# Editing a minibinder against a DUF4258 domain-containing protein

The starting design was a 69-residue minibinder that laid its third strand along a strand of the target, a DUF4258 domain-containing protein from Thermodesulfobacteriota. The binder's helix covered a partly hydrophobic patch next door.

Target sequence: MDLPYEPKKLETWIQEIRLLVSLEKVSLKKHCILRMRQRRISIDEFKEAMSHAKIVEYYQDDYPLPSALILGFTALGRPLHAVAALDQNSEMLWIITLYEPTIELWDDQFKNRK

Starting binder: QKKKYRYEAFLEEKSKGIANLVIHVYDKNGKFVLRFDLDEGQGEDPLEEVKALLKKYDEFVLDFLLDQQ

Predicted structure:
């Protein structure tokens, strides 16, 4: 059983995520290209959404690094979810997958599963 | 018909003998924007692996970057 994260640790994590986005230290896995093209998500929209992202879920046991589901919105209000991992060795934010959440599976703020 | 983004593709060593094809994206002013890690390289012949991977992904990546205009 994994213990829940302390709120201050999660706040530090999301601040570092936002910092890495602002520094262009972002690496997207190839599946993200497919998603962005299929959903017509531009690089500008992606960066805007991730710049103000919040953590929705934390995946402490993910391989090879812990990851988090983060939520951001584009300037026009489009919700984006991304699974992100912090690579402290290279000071890089990894985006493992990216998608647009739906209200069929998520609440109206896209923070809680239905 | 002015491109908003340019890219460079290369193999990046992940471990000894293993490399990934990586795309670095730059804006029209030459400023780095972000990177994609395309995950696949064979590692034995970097030049031939880059050519093979670029042929496999070039149209897909180029189409994506052109759609960013």
């Amino acid at each position: 059983m994994d213990l829940p994260y302390e709120p201050k640790k999660l706040e530090t994590w999301i601040q570092e995520i936002r910092l890495l986005v602002s520094l262009e230290k972002v690496s997207l896995k190839k599946h993200c290209i497919l998603r962005m093209r299929q959903r017509r998500i531009s690089i500008d929209e992606f960066k805007e959404a991730m710049s103000h992202a919040k953590i929705v879920e934390y995946y402490q046991d993910d391989y090879p690094l812990p990851s988090a589901l983060i939520l951001g919105f584009t300037a026009l209000g489009r919700p984006l979810h991304a699974v992100a991992a912090l690579d402290q060795n290279s000071e890089m934010l990894w985006i493992i997958t990216l998608y647009e959440p739906t209200i069929e599976l998520w609440d109206d703020q896209f923070k809680n599963r239905k | 018909q002015k491109k908003k983004y340019r890219y460079e593709a290369f193999l990046e060593e992940k471990s000894k003998g293993i490399a990934n094809l990586v795309i670095h994206v730059y804006d029209k002013n030459g400023k780095f924007v972000l990177r994609f890690d395309l995950d696949e390289g064979q590692g034995e012949d970097p030049l031939e692996e880059v050519k093979a991977l670029l042929k496999k992904y070039d149209e897909f990546v180029l189409d994506f970057l052109l759609d960013q205009q």

Binder Arg35 and Asp37 made backbone hydrogen bonds with target Val26, Leu28 and Lys30. From the binder's helix, Phe60 lay against target Ile33, Leu34 and Arg37, and Phe64 against Ile33, Met36, Arg37 and Ile43. All structures here were computed, and every binding outcome is a prediction from a modelled interface, not a measurement. Edits always refer to the binder.

## 1. Phe32Tyr

Predicted binding improved after Phe32Tyr. This loop residue rested against target Glu24 both before and after. A hydroxyl plausibly suits that acidic neighbour better than a bare ring does, but no new hydrogen bond appeared, so the contacts don't settle the reason. The edit was carried forward.

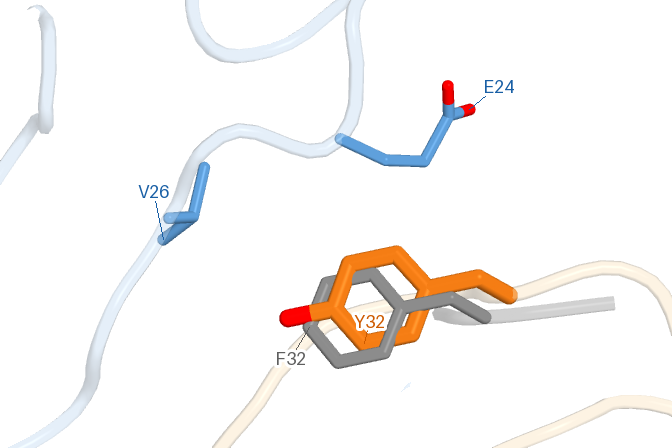
Phe32Tyr beside target Glu24 and Val26, with the old side chain gray, the new one orange and target residues blue. Dashes in these pictures mark polar contacts in a single prediction; the text goes by what most predictions agree on, which may be fewer bonds.

## 2. Phe36Met, Asp45Asn, Glu59Gln

With Phe36Met, Asp45Asn and Glu59Gln, the modelled interface was better than that of the best design so far. On the pairing strand, Phe36 had touched target Leu28, Ile33 and Ile43, while methionine kept only Ile33. The other edits removed negative charges at positions with no lasting target contact. Binder Asp37 gained hydrogen bonds to target Ser27, though binder Arg35 lost its own. No single edit can take the credit, and all three were kept.

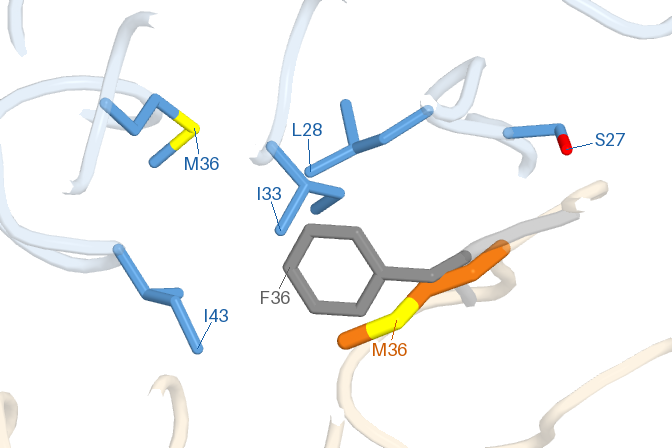
Phe36Met with target Ser27, Leu28, Ile33, Met36 and Ile43.

## 3. Val33Ile, Leu38Phe, Phe60Trp

Val33Ile, Leu38Phe and Phe60Trp sharply compromised predicted affinity. Ile33 in the binder lacked valine's backbone hydrogen bond to target Lys47. Phe38 added target Ile33 to its Lys30 contact, and Trp60 kept the same partners as before, but binder Leu34 came away from target Ile43. Three larger side chains may have crowded the interface.

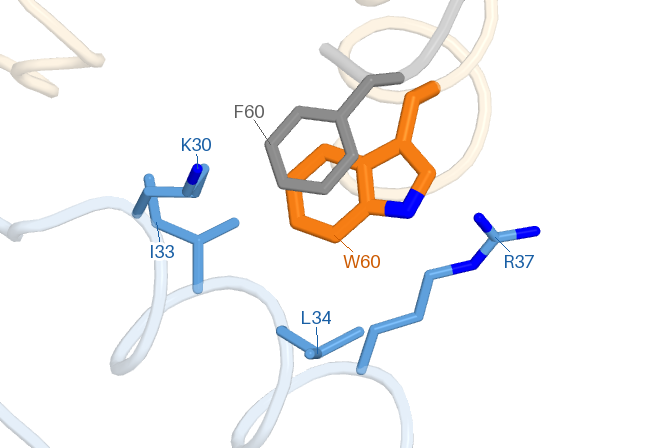
Phe60Trp with target Lys30, Ile33, Leu34 and Arg37.

## 4. Leu38Lys, Tyr57Met, Leu65Phe

With Leu38Lys, Tyr57Met and Leu65Phe, predicted binding went down steeply. The complex could not be modelled reliably, leaving no new contacts to read. Leu38 and Tyr57 had both leaned on target Lys30, the tyrosine also hydrogen bonding to it, while Leu65 only grazed target Ile43. Placing a lysine beside Lys30 while removing its polar partner could have been the trouble.

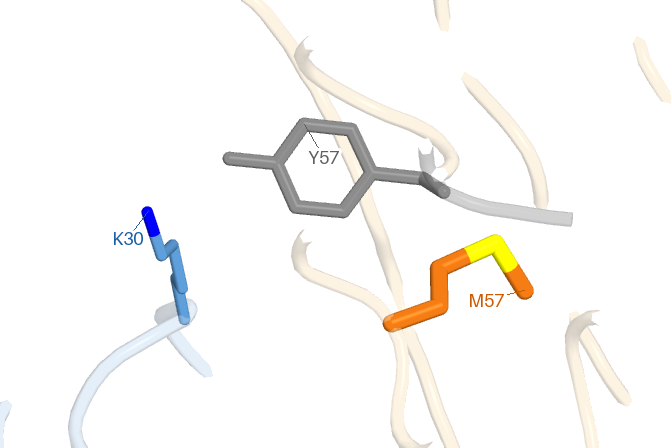
Tyr57Met near target Lys30, with the variant laid onto the earlier design's pose.

## 5. Val33Ile, Asp37Ser, Gln68Asn

The Val33Ile, Asp37Ser, Gln68Asn variant was predicted to associate about as readily as the best design so far. Ser37 lost the hydrogen bonds to target Ser27 but kept the backbone pairing with Leu28 and Lys30, suggesting that the backbone mattered more. Asn68 reproduced glutamine's contacts with target Ser42 and Ile43. Binder Ile33 held the bond to target Lys47 this time, so isoleucine alone probably did not explain design 3. None of the edits was kept.

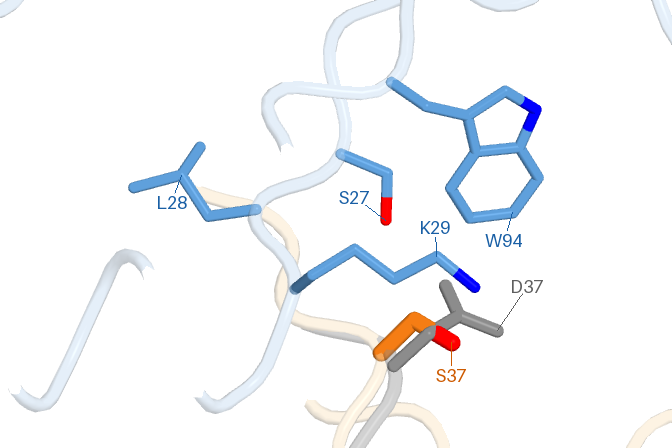
Asp37Ser with target Ser27, Leu28, Lys29 and Trp94.

## 6. Val33Ala, Arg35Lys, Asp67Glu

Modelled with the target, the Val33Ala, Arg35Lys, Asp67Glu variant appeared to be a weaker binder. Ala33 kept the backbone bond to target Lys47, and Glu67 kept the salt bridge to target Arg37. Lys35 stayed paired with the target strand but no longer reached Met92, and binder Asp37 lost its bonds to Ser27. These modest changes did not single out a cause.

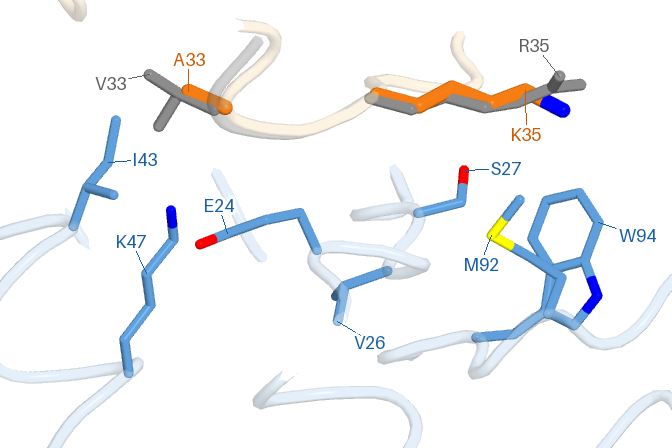
Arg35Lys and Val33Ala with target Val26, Ser27, Ile43, Lys47 and Met92.

## 7. Tyr32Ser, Phe64Val, Gln68Trp

After Tyr32Ser, Phe64Val and Gln68Trp, predicted binding was greatly reduced. Ser32 hardly reached target Glu24, and Val64 gave up target Met36 and Ile43. Trp68 covered both of those residues but lost glutamine's hydrogen bond to the Ile43 backbone. New salt bridges to target Glu24 and Lys29 evidently did not compensate.

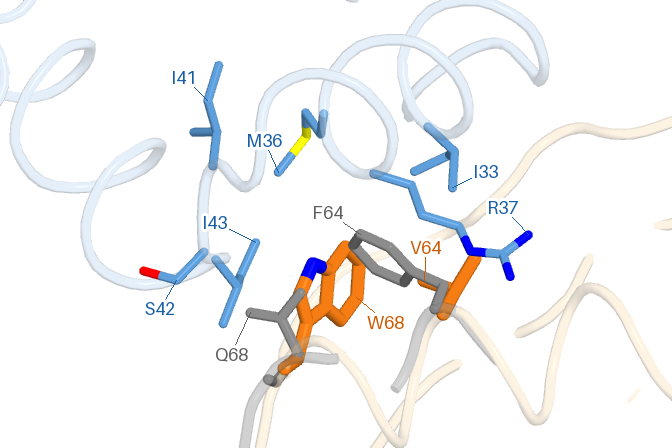
Gln68Trp and Phe64Val with target Ile33, Met36, Arg37, Ser42 and Ile43.

## 8. Tyr5Trp, Arg35Phe, Met36Leu

Tyr5Trp, Arg35Phe and Met36Leu gave a far worse computed interface than the best design so far. Trp5 still touched target Ile43, Phe35 kept arginine's contacts, and Leu36 added target Leu28. The losses lay elsewhere, including binder Lys4's salt bridge to target Asp44 and binder Val33's backbone bond to Lys47. The local contacts did not explain so large a drop.

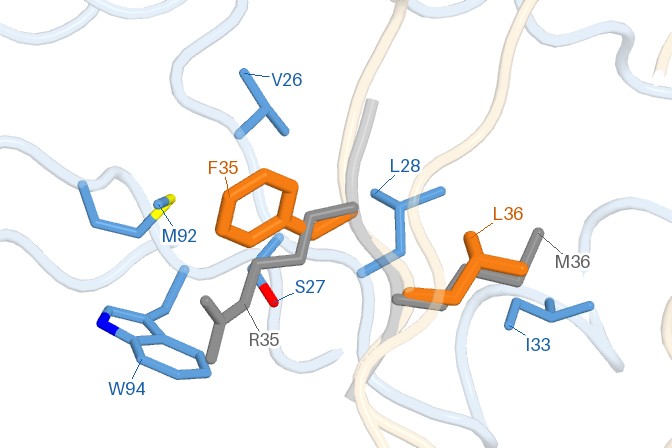
Arg35Phe and Met36Leu with target Val26, Ser27, Leu28, Ile33 and Met92.

## 9. Val33Pro, Asp37Leu, Phe64Gln

Val33Pro, Asp37Leu and Phe64Gln severely cut predicted affinity, and no trustworthy bound arrangement emerged. Each edit had a plausible cost. Proline lacks a backbone NH and fits strands poorly, leucine cannot offer aspartate's side-chain hydrogen bond to target Ser27, and glutamine put a polar group where a ring had covered the hydrophobic patch.

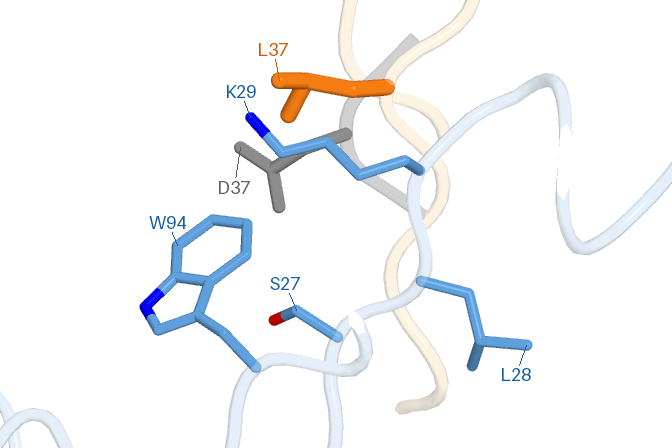
Asp37Leu with target Ser27, Leu28, Lys29 and Trp94.

## 10. Val33Asp

With Val33Asp alone, predicted binding stayed about where it was. Aspartate kept the backbone bond to target Lys47 and added a salt bridge to it, but also sat near the like-charged target Asp44, which lost its salt bridge to binder Lys4. The effects may have cancelled, and valine stayed.

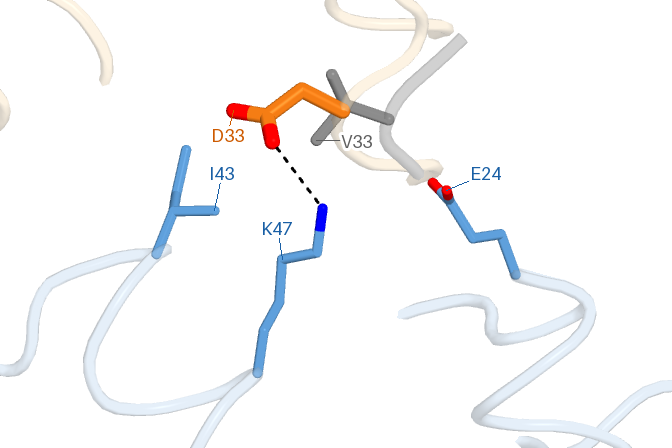
Val33Asp with target Glu24, Ile43 and Lys47.

## 11. Leu11Ala, Pro46Ala, Asp67Gln

The Leu11Ala, Pro46Ala, Asp67Gln variant was predicted to associate more readily than the best design so far. Positions 11 and 46 had no persistent target contact before or after. On the helix, Gln67 traded a salt bridge with target Arg37 for packing against that residue and a hydrogen bond to its backbone. Binder Asp63 also settled against Arg37, Phe60 reached target Lys30, and Val33 reached target Ile43, though Tyr57 lost its hydrogen bond to Lys30. All three edits were carried forward.

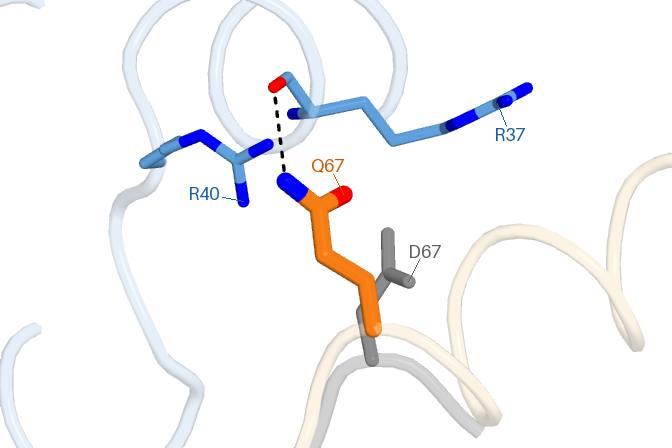
Asp67Gln with target Arg37 and Arg40.

## 12. Asn20Tyr, Tyr32Phe, Leu65His

In the model, Asn20Tyr, Tyr32Phe and Leu65His made a much weaker binder. Positions 20 and 65 lost their faint contacts with target Trp94 and Ile43, and Phe32 only brushed Glu24. Binder Val33 and Leu34 both left target Ile43. The direction agreed with design 1, though reverting the tyrosine need not account for the whole loss.

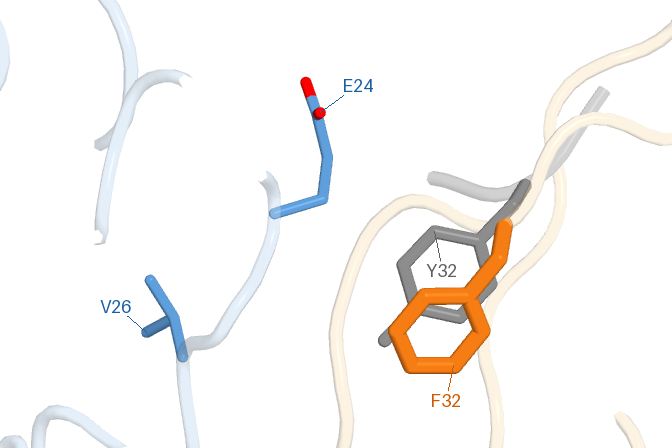
Tyr32Phe with target Glu24 and Val26.

## 13. Asn20Asp, Tyr32Gln, Leu38Ala

Predicted binding was reduced after Asn20Asp, Tyr32Gln and Leu38Ala. Asp20 no longer grazed target Trp94, Gln32 made only faint contact with Glu24, and Ala38 scarcely reached Lys30. Long charged side chains have hydrocarbon stems that a ring or a leucine can cover, and losing that cover may have been the cost.

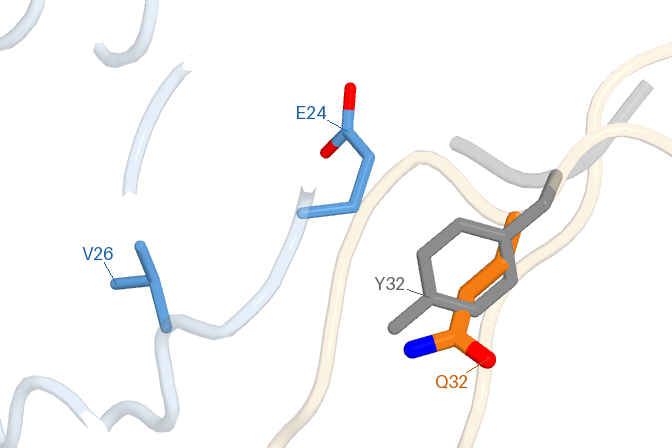
Tyr32Gln with target Glu24 and Val26.

## 14. Arg35Ala

With Arg35Ala, the computed interface was about equal to that of the best design so far. Alanine lost target Met92 but still touched Ser27, and its backbone paired with Val26 as well as Leu28. The arginine side chain thus looked dispensable, which makes the lost Met92 contact a poor explanation for design 6. The edit was not kept.

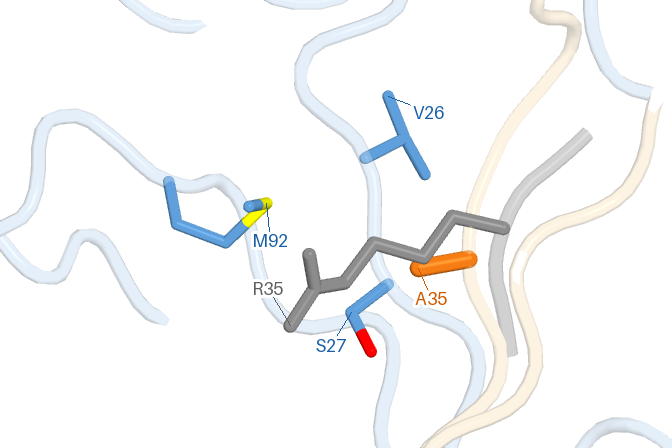
Arg35Ala with target Val26, Ser27 and Met92.

## 15. Arg35Lys, Met36Phe, Phe64Lys

Arg35Lys, Met36Phe and Phe64Lys badly compromised predicted affinity, and the binder shifted on the target. Lys35 retained arginine's contacts, and Phe36 added target Leu28 and Met36. Lys64, however, left the hydrophobic patch and only skimmed target Arg37. A positive charge suits neither that patch nor the arginine, making this edit the likeliest suspect, although it was not isolated.

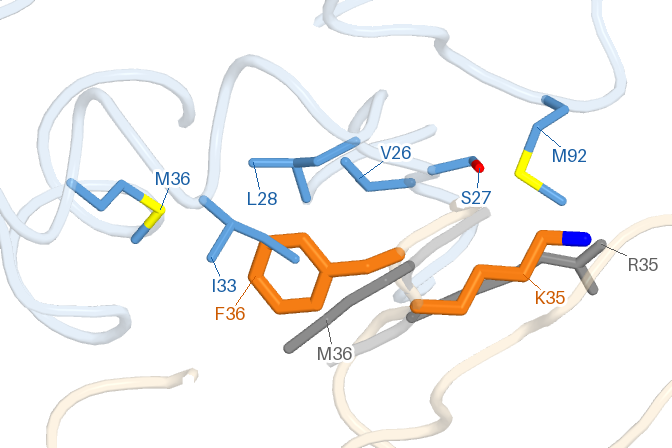
Arg35Lys and Met36Phe with target Ser27, Leu28, Ile33, Met36 and Met92.

## 16. Tyr57Leu, Phe64Glu, Leu65Met

With Tyr57Leu, Phe64Glu and Leu65Met, predicted binding fell a long way. Leu57 lost target Lys30. Glu64 formed a salt bridge with target Arg37 but abandoned Ile33, Met36 and Ile43, and Met65 picked up only Ile33. A complementary charge was apparently no substitute for the lost nonpolar packing.

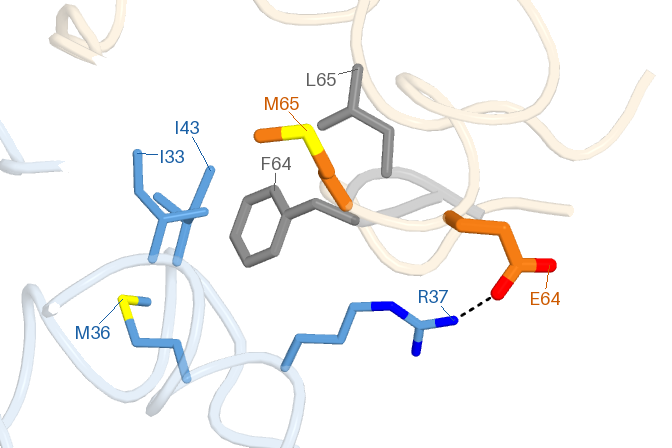
Phe64Glu and Leu65Met with target Ile33, Met36, Arg37 and Ile43.

## 17. Gln67Asp

The Gln67Asp variant was predicted to associate less readily than the best design so far. The salt bridge to target Arg37 returned, replacing glutamine's packing and backbone hydrogen bond, with no other contact changes. This isolated reversal supported a role for Gln67 in design 11. An exposed salt bridge competes with water, which may be why the neutral amide did better.

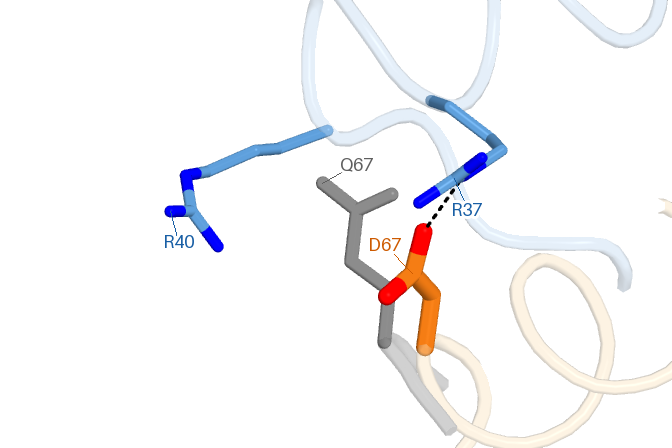
Gln67Asp with target Arg37 and Arg40.

## 18. Val33Ala, Phe60Lys, Phe64Tyr

The Val33Ala, Phe60Lys, Phe64Tyr variant was modelled as a far weaker binder, sitting in a shifted position. Ala33 lost target Ile43, and Lys60 lost target Lys30, Ile33 and Leu34. Tyr64 touched only Arg37, to which it made a backbone hydrogen bond. Adding polarity at both ring positions probably unseated the helix from the patch.

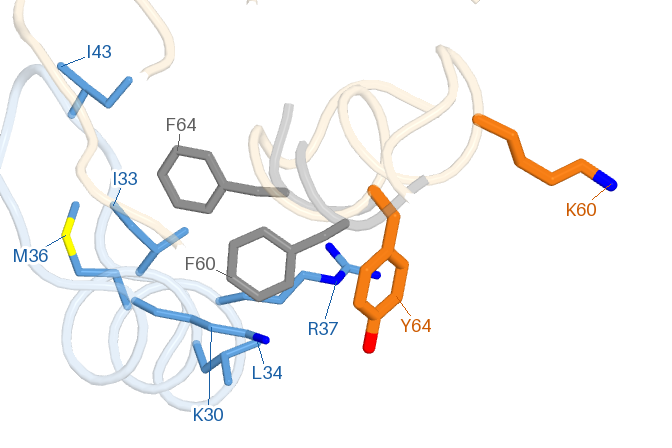
Phe64Tyr and Phe60Lys with target Lys30, Ile33, Leu34, Met36, Arg37 and Ile43.

## The final design and what the target wants

The overall best was design 11, carrying Leu11Ala, Phe32Tyr, Phe36Met, Asp45Asn, Pro46Ala, Glu59Gln and Asp67Gln. Its interface was modelled with confidence, and it was predicted to bind far better than the start.

Final binder: QKKKYRYEAFAEEKSKGIANLVIHVYDKNGKYVLRMDLDEGQGENALEEVKALLKKYDQFVLDFLLQQQ

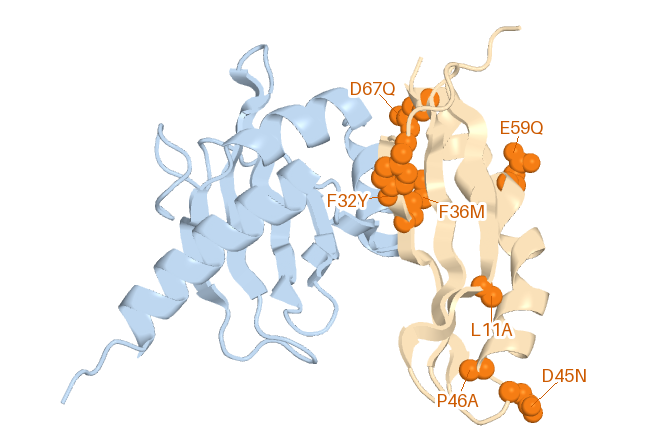
The whole final complex, with the target pale blue, the binder pale orange and side chains that differ from the start as orange spheres.

The predictions favored a binder strand paired with the target around Ser27 and Leu28. At binder positions 35 and 37, the backbone seemed to count most, since alanine and serine respectively were tolerated. Binder Leu34 supplied nonpolar contact with target Leu28, Ile43 and Phe46, and methionine at 36 was part of an improved combination.

They also favored phenylalanines at binder positions 60 and 64, over the patch formed by target Ile33, Leu34, Met36 and Ile43. Every design that replaced either ring fared far worse, though always with other edits alongside. The same caveat applies to keeping binder Leu38 and Tyr57 against target Lys30. The cleanest evidence was at the rim, where single edits favored tyrosine over phenylalanine at binder position 32, beside target Glu24, and glutamine over aspartate at 67, beside target Arg37.

The things to avoid, on these predictions, were polar or charged groups on the hydrophobic patch, proline in the pairing strand, several bulkier side chains at once, and giving up close packing for a salt bridge.